Nanobody mutations against a CdiI immunity protein domain-containing protein

Target sequence: MPVQKYKKYYTLMFDQNKELFDHFAKIHHGYQADPSAWSDQFHQVGQDIKDVMRDWERRLCSGTERGHYAQYSSKLAEKFWLEIKQEFPLIDEVGLIKKQLAHSRLLKK

Starting nanobody, numbered sequentially along the chain: QVQLVESGGALVQPGGSLRLSCAASGFPIRLYYMRWYRQAPGKEREWVAGMRGYSGRTSYEDSVKGRFTISRDDARNTVYLQMNSLKPEDTAVYYCNVGIKGDYWGQGTQVTVSS

The two are predicted to dock like this:
Amino acid sequence: MPVQKYKKYYTLMFDQNKELFDHFAKIHHGYQADPSAWSDQFHQVGQDIKDVMRDWERRLCSGTERGHYAQYSSKLAEKFWLEIKQEFPLIDEVGLIKKQLAHSRLLKK
Amino acid sequence: QVQLVESGGALVQPGGSLRLSCAASGFPIRLYYMRWYRQAPGKEREWVAGMRGYSGRTSYEDSVKGRFTISRDDARNTVYLQMNSLKPEDTAVYYCNVGIKGDYWGQGTQVTVSS
């Protein structure tokens, strides 16, 4: 049986950006345990991670974006992000500023 | 250990050019946001230019846009700042910066633009 398209694209995304994702996995693990200690790396590297994920979501959906396939495209994207969140459950926190980190972000214009 | 070492600062005439280097160790620069700052005597340190890690996207402070270019050599783990059309107001100590569990700074390199 063929592998589901969203799982195939997830694997390709990871494999083609392996250094970035391997590095972020360490950062994400650290952030789960100690957000304040890892916040700078998490939000900095995480922004690049999200850009790659959005690019691969676009690639996943490109053949199904025409007319009648809009619902199918939405379902593919939903499953792709569910696959992501199994590995990176805090991915949606990337870009959110907590009160305690606002000063250090001012220094990183 | 994260370490940044700037070099290339010099005395130059107005209109001249200079290239600064920032040799980094302890982390791969291609995955992190690298920035240049400068501090003139009696002034606060100000952001000059930045290069986002993975994408390589660059950004510049308005007063240097079109004159300064940030670049990097991933194999040498080194960031550069090419400064053209230098003006006396560019006189400052220039610093390289990265955020990894807080900020890391180099020691700075002095750029002086004078007749």
């Amino acid at each position: 049986m063929p592998v589901q398209k969203y799982k195939k694209y997830y694997t390709l995304m990871f494999d083609q950006n392996k250094e970035l994702f391997d590095h972020f996995a360490k950062i994400h693990h650290g952030y789960q345990a100690d957000p304040s200690a890892w916040s700078d790396q998490f939000h900095q590297v995480g922004q690049d991670i999200k850009d790659v994920m959005r690019d691969w979501e676009r690639r996943l959906c490109s053949g199904t974006e025409r007319g009648h396939y809009a619902q199918y495209s939405s379902k593919l994207a939903e499953k792709f992000w569910l696959e992501i969140k199994q590995e990176f459950p805090l991915i949606d926190e990337v870009g959110l500023i907590k009160k305690q980190l606002a000063h250090s972000r001012l220094l990183k214009k | 250990q994260v370490q940044l070492v700037e070099s290339g600062g010099a005395l130059v005439q107005p209109g001249g050019s200079l290239r600064l280097s920032c040799a980094a160790s302890g982390f791969p620069i291609r995955l992190y946001y690298m920035r240049w700052y400068r501090q003139a005597p009696g002034k606060e340190r100000e952001w000059v230019a930045g290069m986002r890690g993975y994408s390589g996207r660059t950004s510049y402070e308005d007063s240097v846009k079109g004159r300064f270019t940030i670049s990097r050599d991933d194999a040498r783990n080194t960031v550069y700042l090419q400064m053209n059309s230098l003006k006396p107001e560019d006189t400052a100590v220039y610093y390289c910066n990265v955020g990894i569990k807080g900020d890391y700074w180099g020691q700075g390199t002095q750029v002086t633009v004078s007749s």

Every structure and binding outcome here is computed, and none is measured.

Trial 1. What does p.Tyr32Arg + p.Tyr33Gly, in the binder's CDR1, do to the starting design?

Prediction: Computed binding goes down sharply, and the model cannot place the binder reliably. In the starting design, Tyr32 hydrogen-bonds to target His23 and Gln41 and packs against both, plus Gln44 and Val45. Tyr33 meets target Gln44 and the backbone of Lys109. Removing both rings probably strips away much of this fit, and the start remains the running best.

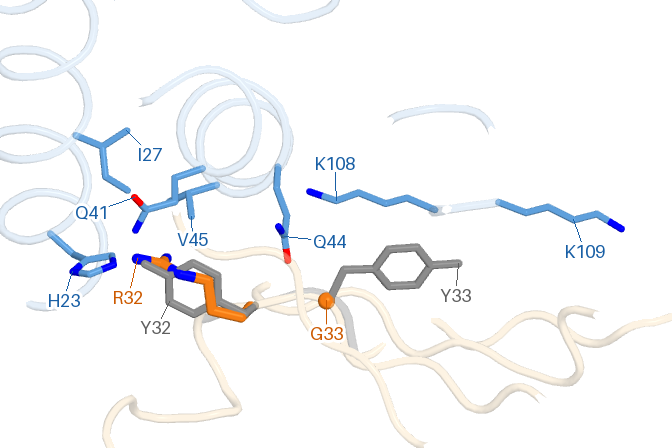
Binder p.Tyr32Arg + p.Tyr33Gly, overlaid on the earlier pose near target His23, Gln41 and Gln44, with old side chains gray, new ones orange and target residues blue. Dashes in these pictures mark polar contacts in a single prediction; only those that persist from model to model count as bonds in the text.

Trial 2. How does p.Arg35Tyr + p.Gly99Glu fare?

Prediction: The modelled interface deteriorates greatly, leaving the pose uncertain. Before the change, CDR1's Arg35 only grazes target Lys108, while CDR3's Gly99 makes a backbone hydrogen bond to target Gln44. Glutamate might be repelled by nearby target Asp40, but either mutation could be responsible.

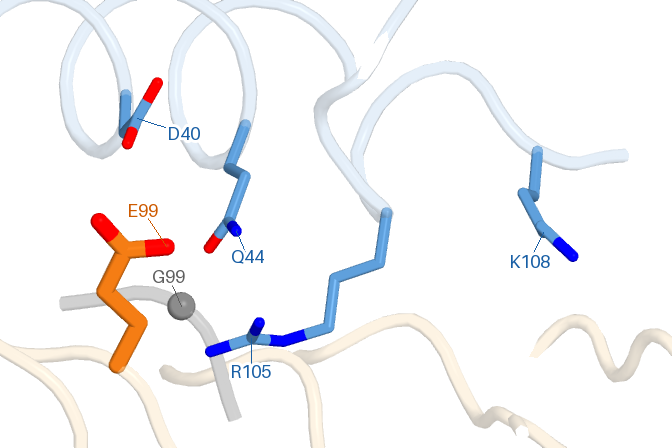
Binder p.Gly99Glu near target Asp40, Gln44 and Arg105.

Trial 3. What follows from p.Leu31Tyr + p.Tyr33Arg in CDR1?

Prediction: The variant is expected to be a weaker binder, with no dependable pose. Leu31 normally rests against target Glu19 and His23, and Tyr33 reaches target Gln44 and Lys109. A polar ring at 31 or a positive charge at 33 may fit poorly; the pairing hides which.

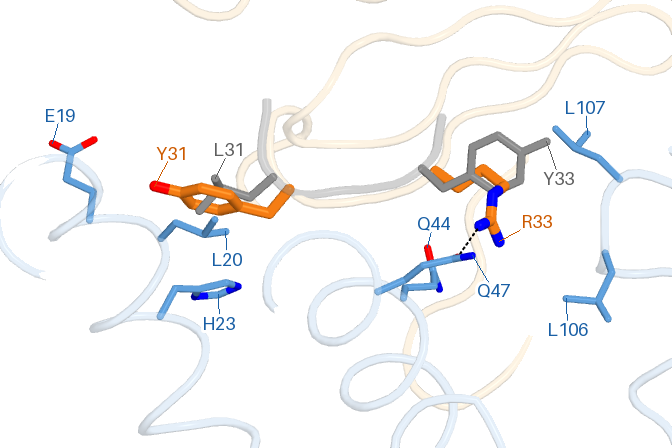
Binder p.Leu31Tyr + p.Tyr33Arg beside target Glu19, His23 and Gln44.

Trial 4. How does the model respond to p.Arg30Leu + p.Gly53Asp?

Prediction: This design is far less likely to bind, by the model, and its placement is unresolved. Leucine cannot replace the salt bridge from CDR1's Arg30 to target Glu19. In CDR2, aspartate puts a negative charge where Gly53 brushes target Asp48. Both changes plausibly worsen the match to an acidic surface.

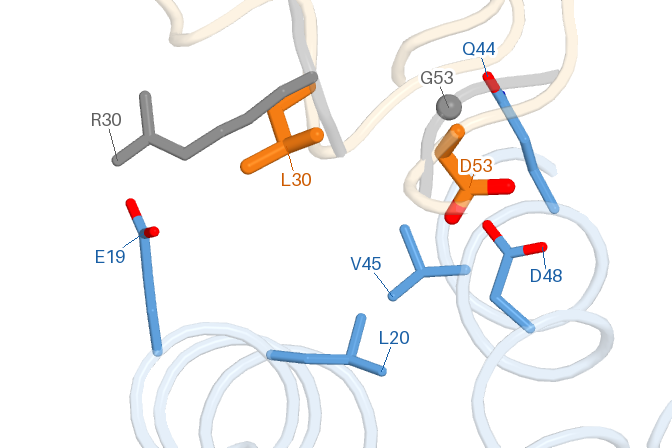
Binder p.Arg30Leu + p.Gly53Asp, overlaid on the earlier pose near target Glu19 and Asp48.

Trial 5. What does p.Arg35Tyr do alone?

Prediction: Computed binding goes down, and no trustworthy pose emerges. Arg35's marginal contact with target Lys108 does not explain the loss. The drop is smaller than in trial 2, suggesting that Glu99 adds a penalty of its own there.

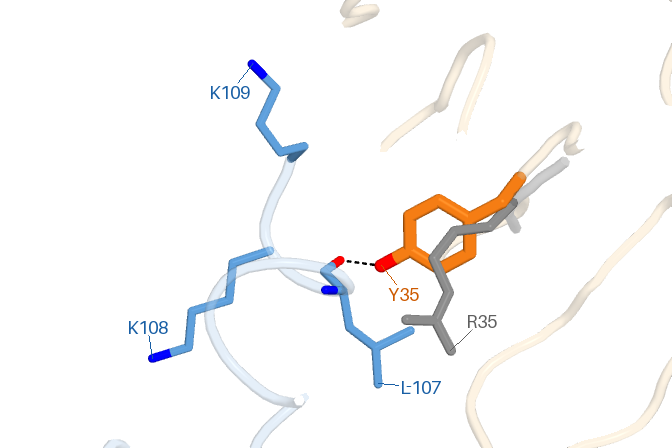
Binder p.Arg35Tyr near target Leu107, Lys108 and Lys109.

Trial 6. What is the effect of p.Leu31Phe + p.Tyr33Asn?

Prediction: The modelled interface improves, making this the running best. Phe31 keeps leucine's contacts with target Glu19 and His23 and adds Leu20, a natural partner for a nonpolar ring. Asn33 gives up the hydrogen bond to the backbone of target Lys109 but retains the packing and backbone hydrogen bond at Gln44. Neither mutation can be credited separately.

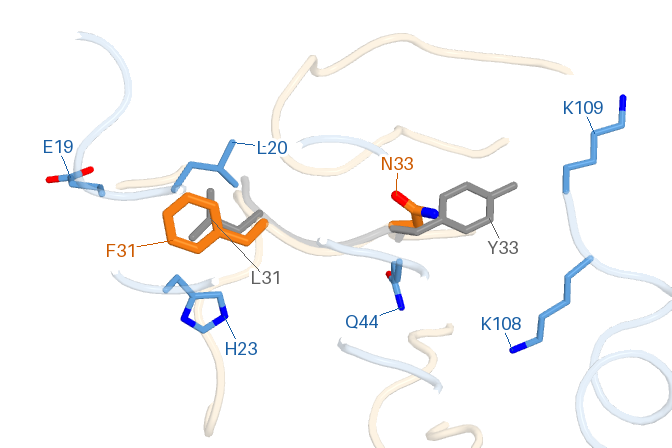
Binder p.Leu31Phe + p.Tyr33Asn with target Glu19, Leu20, His23 and Gln44.

Trial 7. How does p.Tyr32Phe + p.Ile100Val compare with the running best?

Prediction: A much weaker binder is expected, and the model settles on no clear arrangement. Phenylalanine lacks Tyr32's hydroxyl, the likely source of its hydrogen bonds to target His23 and Gln41. Valine shortens CDR3's Ile100, which lies against that same Gln41. The hydroxyl is a reasonable suspect, though it is not tested alone.

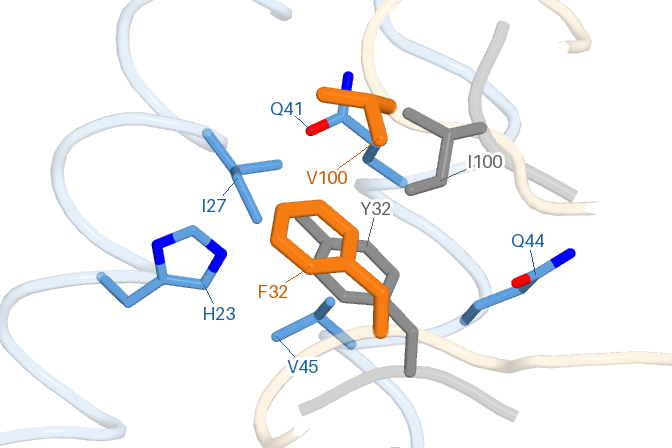
Binder p.Tyr32Phe + p.Ile100Val near target His23, Gln41 and Val45.

Trial 8. What happens with p.Arg35His + p.Tyr54Asn?

Prediction: Computed binding goes down steeply, and the pose becomes unreliable. CDR2's Tyr54 ordinarily covers target Leu20, Asp48 and Val52, with hydrogen bonds to Asn17 and Asp48. Asparagine is probably too small and polar for that patch. Replacing binder Arg35, at the fringe of target Lys108, may also contribute.

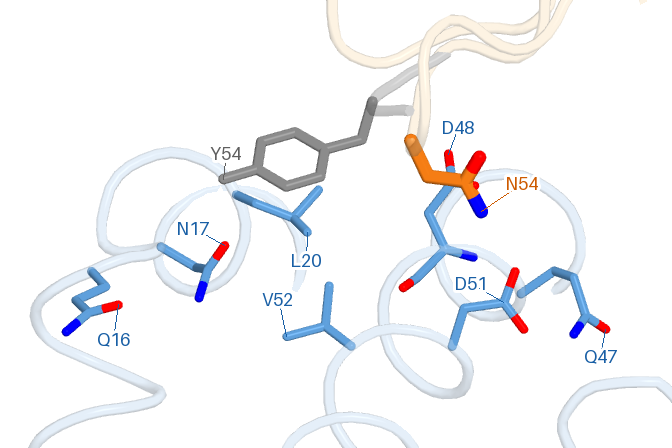
Binder p.Tyr54Asn, overlaid on the earlier pose near target Asn17, Leu20, Asp48 and Val52.

Trial 9. Where does p.Ile29Phe + p.Phe31Leu lead?

Prediction: The design is more likely to bind, by the model, and becomes the running best. The restored Leu31 touches target Glu19, Leu20 and His23 just as phenylalanine does, so these contacts need no ring. Position 29 has no consistent target contact before or after. Binder Lys101 gains packing against target Gln41, while binder Tyr54 loses its backbone hydrogen bond to Asp48. Phe29 might shape CDR1 from within, but the contacts leave the gain unexplained.

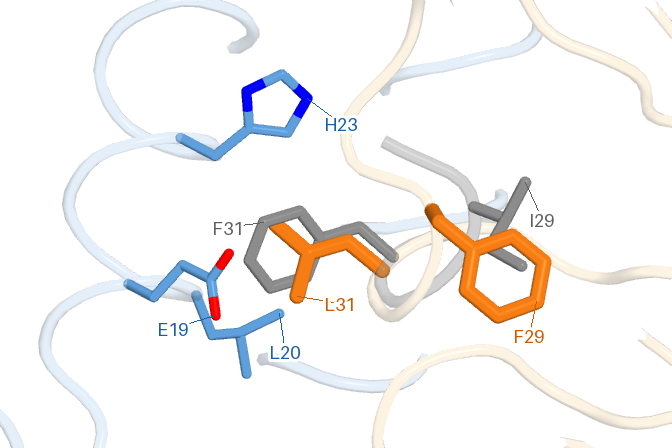
Binder p.Ile29Phe + p.Phe31Leu with target Glu19, Leu20 and His23.

Trial 10. What does p.Tyr32Arg do by itself?

Prediction: The modelled interface deteriorates severely, and the binder's position is left in doubt. This isolates Tyr32, which packs among target His23, Gln41, Gln44 and Val45 and hydrogen-bonds to the first two. Arginine can donate hydrogen bonds too, but its flexible, charged chain apparently cannot stand in for a flat ring with a hydroxyl.

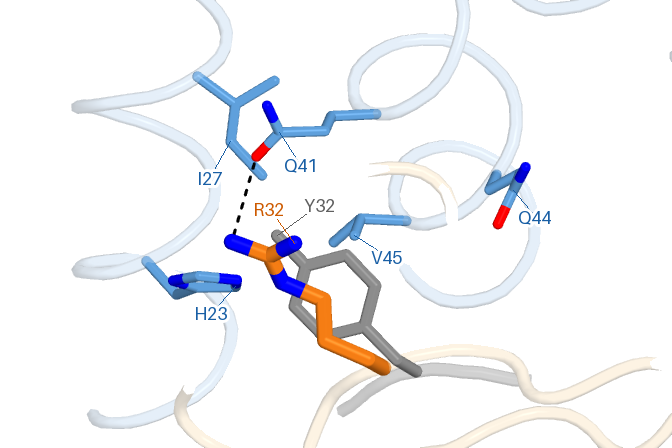
Binder p.Tyr32Arg among target His23, Gln41, Gln44 and Val45.

Trial 11. How does p.Gly99Ile in CDR3 turn out?

Prediction: Computed binding goes up, and Ile99 joins the running best. It keeps glycine's backbone hydrogen bond to target Gln44 and adds packing against Asp40, Arg105 and Leu106. Binder Asn33 now hydrogen-bonds to the backbone of target Leu106, and binder Arg35 packs against target Lys109 and bonds to its backbone. The nonpolar side chain seems to fill a gap and steady the target's C-terminal end, without the charge of trial 2's glutamate.

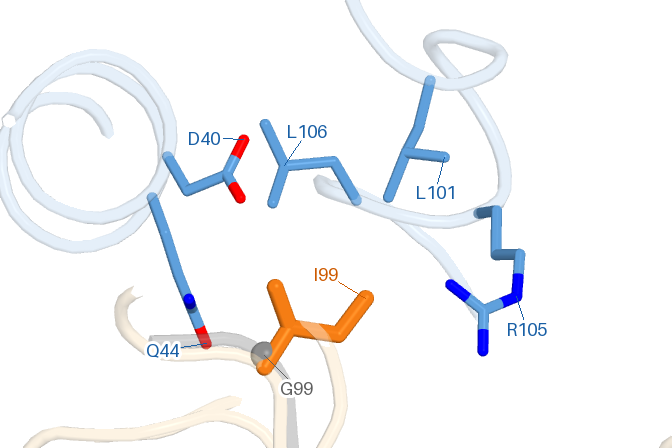
Binder p.Gly99Ile with target Asp40, Gln44, Arg105 and Leu106.

Trial 12. What comes of p.Tyr54Phe?

Prediction: Computed binding is about the same, so the running best keeps Tyr54. Phenylalanine loses the hydrogen bond and packing with target Asn17 but still covers Leu20, Asp48 and Val52. Here the ring appears to matter more than its hydroxyl.

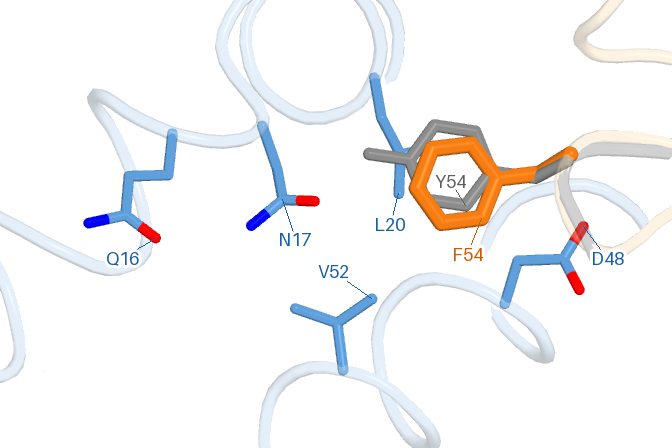
Binder p.Tyr54Phe near target Asn17, Leu20, Asp48 and Val52.

Trial 13. What is the result of p.Tyr32Leu + p.Arg35Lys?

Prediction: The variant is expected to be a far weaker binder. Of Tyr32's target partners, leucine retains only Gln44. Arg35 in the running best hydrogen-bonds to the backbone of target Arg105, Leu106 and Lys109, whereas lysine merely skims Arg105, so charge alone seems unable to replace arginine's branched set of donors. Binder Leu31, Asn33 and framework Tyr37 also lose their respective contacts with target Leu20, Leu106 and Arg105.

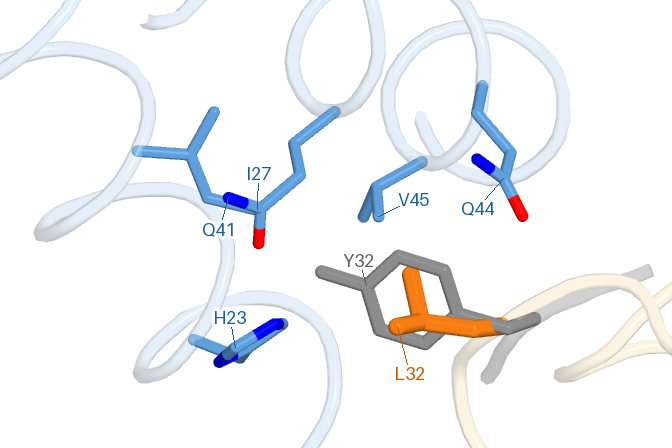
Binder p.Tyr32Leu among target His23, Gln41, Gln44 and Val45.

Trial 14. How is the interface affected by p.Leu31Ile + p.Arg52Ser?

Prediction: The modelled interface deteriorates markedly. Ile31 keeps leucine's contacts and adds target Val45. In CDR2, however, Ser52 loses Arg52's packing against target Gln47 and its salt bridges to Asp48 and Asp51. Binder Arg57 picks up a salt bridge to Asp48, but binder Arg35 and Tyr37 let go of target Lys109 and Arg105, respectively. Losing Arg52 is the likelier cause, though it is not isolated.

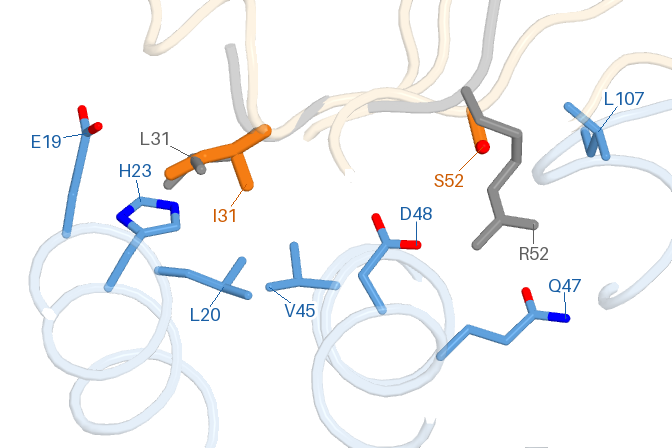
Binder p.Leu31Ile + p.Arg52Ser with target Leu20, Val45, Gln47 and Asp48.

Trial 15. What does p.Ser59Asp in CDR2 do?

Prediction: The design is about as likely to bind, by the model, and Ser59 stays. Serine grazes target Lys108, while aspartate grazes Leu107 and forms no salt bridge. Hydrogen bonds from binder Asn33 to target Leu106 and from binder Tyr37 to target Arg105 disappear, suggesting that neither is essential.

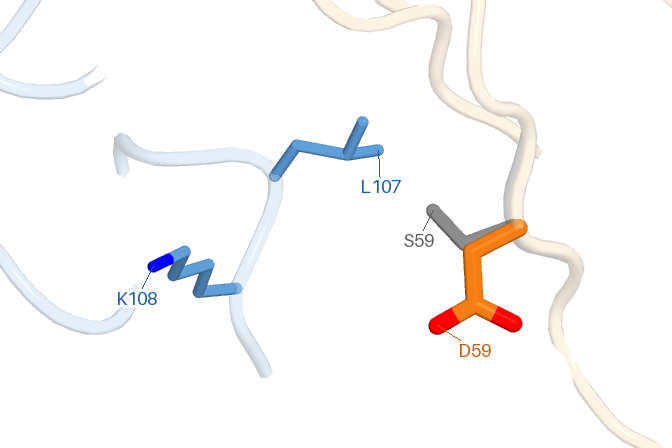
Binder p.Ser59Asp near target Leu107 and Lys108.

Trial 16. How does p.Pro28Val + p.Gly102Tyr perform?

Prediction: Computed binding goes down. CDR1's Pro28 sits against target His23, but valine only brushes His23 and Glu19. CDR3's Gly102 makes a backbone hydrogen bond to target Asp40, and tyrosine makes no lasting contact. Binder Asn33 and Arg35 also lose hydrogen bonds to the backbone of target Leu106 and Lys109. Proline and glycine both have unusual backbone preferences, so either replacement could distort a loop.

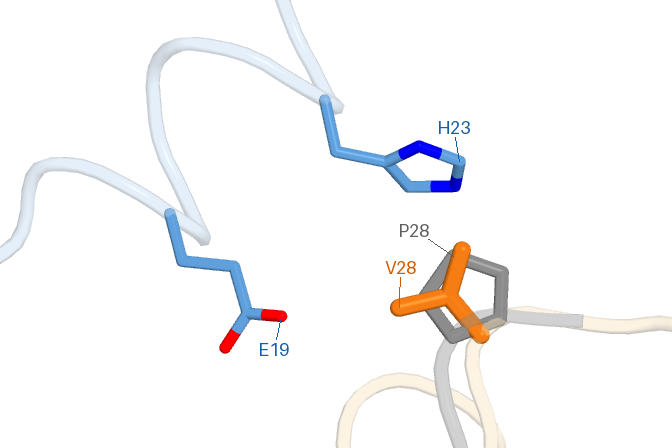
Binder p.Pro28Val beside target Glu19 and His23.

Trial 17. What does the model make of p.Tyr54His + p.Asp103Thr?

Prediction: Binding is much less likely, by the model, which finds no convincing pose. Histidine offers a smaller, more polar ring where Tyr54 covers target Leu20 and Val52. Threonine cannot form the salt bridge from CDR3's Asp103 to target Arg105. Either change could account for the decline.

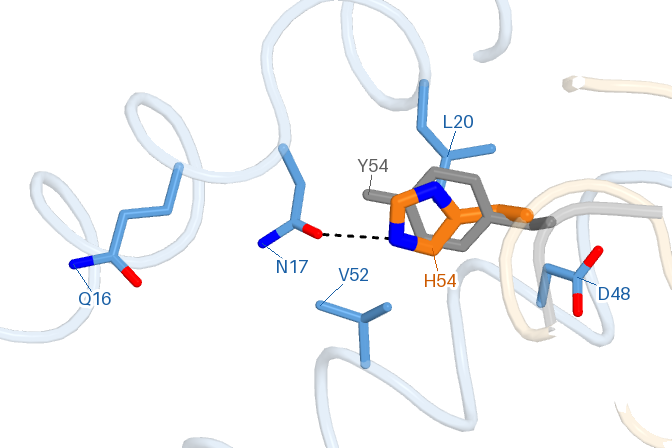
Binder p.Tyr54His near target Asn17, Leu20, Asp48 and Val52.

Trial 18. What is the outcome of p.Ile100Leu?

Prediction: The modelled interface fares about equally well, and the running best keeps Ile100. Isoleucine packs against target Gln41, while leucine only lightly meets Gln41 and Asp40. Binder Arg35 loses its hold on target Lys109, and binder Lys101 its packing with Gln41. These contacts seem to have some slack.

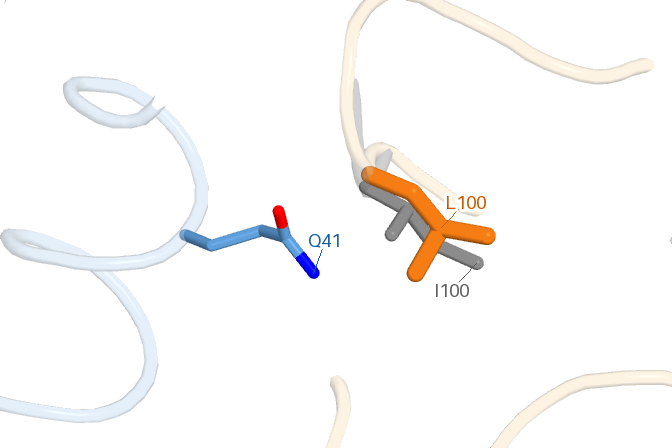
Binder p.Ile100Leu beside target Gln41.

The best design overall comes from trial 11 and carries p.Ile29Phe + p.Tyr33Asn + p.Gly99Ile. It is expected to be a much stronger binder than the start, and its interface is modelled with confidence.

Final sequence: QVQLVESGGALVQPGGSLRLSCAASGFPFRLYNMRWYRQAPGKEREWVAGMRGYSGRTSYEDSVKGRFTISRDDARNTVYLQMNSLKPEDTAVYYCNVIIKGDYWGQGTQVTVSS

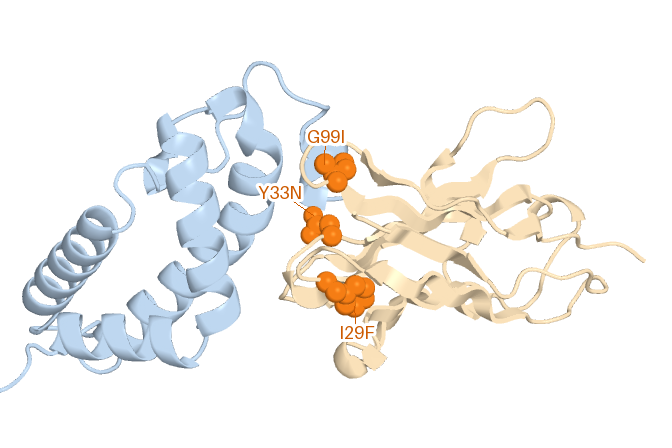
The final complex, with the target pale blue, the binder pale orange and side chains that differ from the start as orange spheres.

What does this target want from a binder? The predictions favor tyrosine at binder position 32, packed and hydrogen-bonded among target His23, Gln41, Gln44 and Val45. They favor isoleucine over glycine at 99, against target Asp40, Arg105 and Leu106, and a large aromatic ring at 54, tyrosine or phenylalanine, over target Leu20 and Val52. Binder Arg35 suits the backbone of the target's C-terminal end.

On evidence from paired mutations, the predictions also favor keeping binder Arg30 and Arg52 opposite target Glu19, Asp48 and Asp51, and binder Asp103 opposite target Arg105. The same caveat covers Phe29, Leu31 and Asn33 in CDR1 and the likely loop-shaping residues Pro28 and Gly102. Binder positions 59 and 100 tolerate aspartate and leucine, respectively, without a predicted gain. The changes to avoid are replacing Tyr32 or Arg35 and, less certainly, putting a smaller polar side chain at 54 or an acidic one at 53 or 99, close to the target's own aspartates.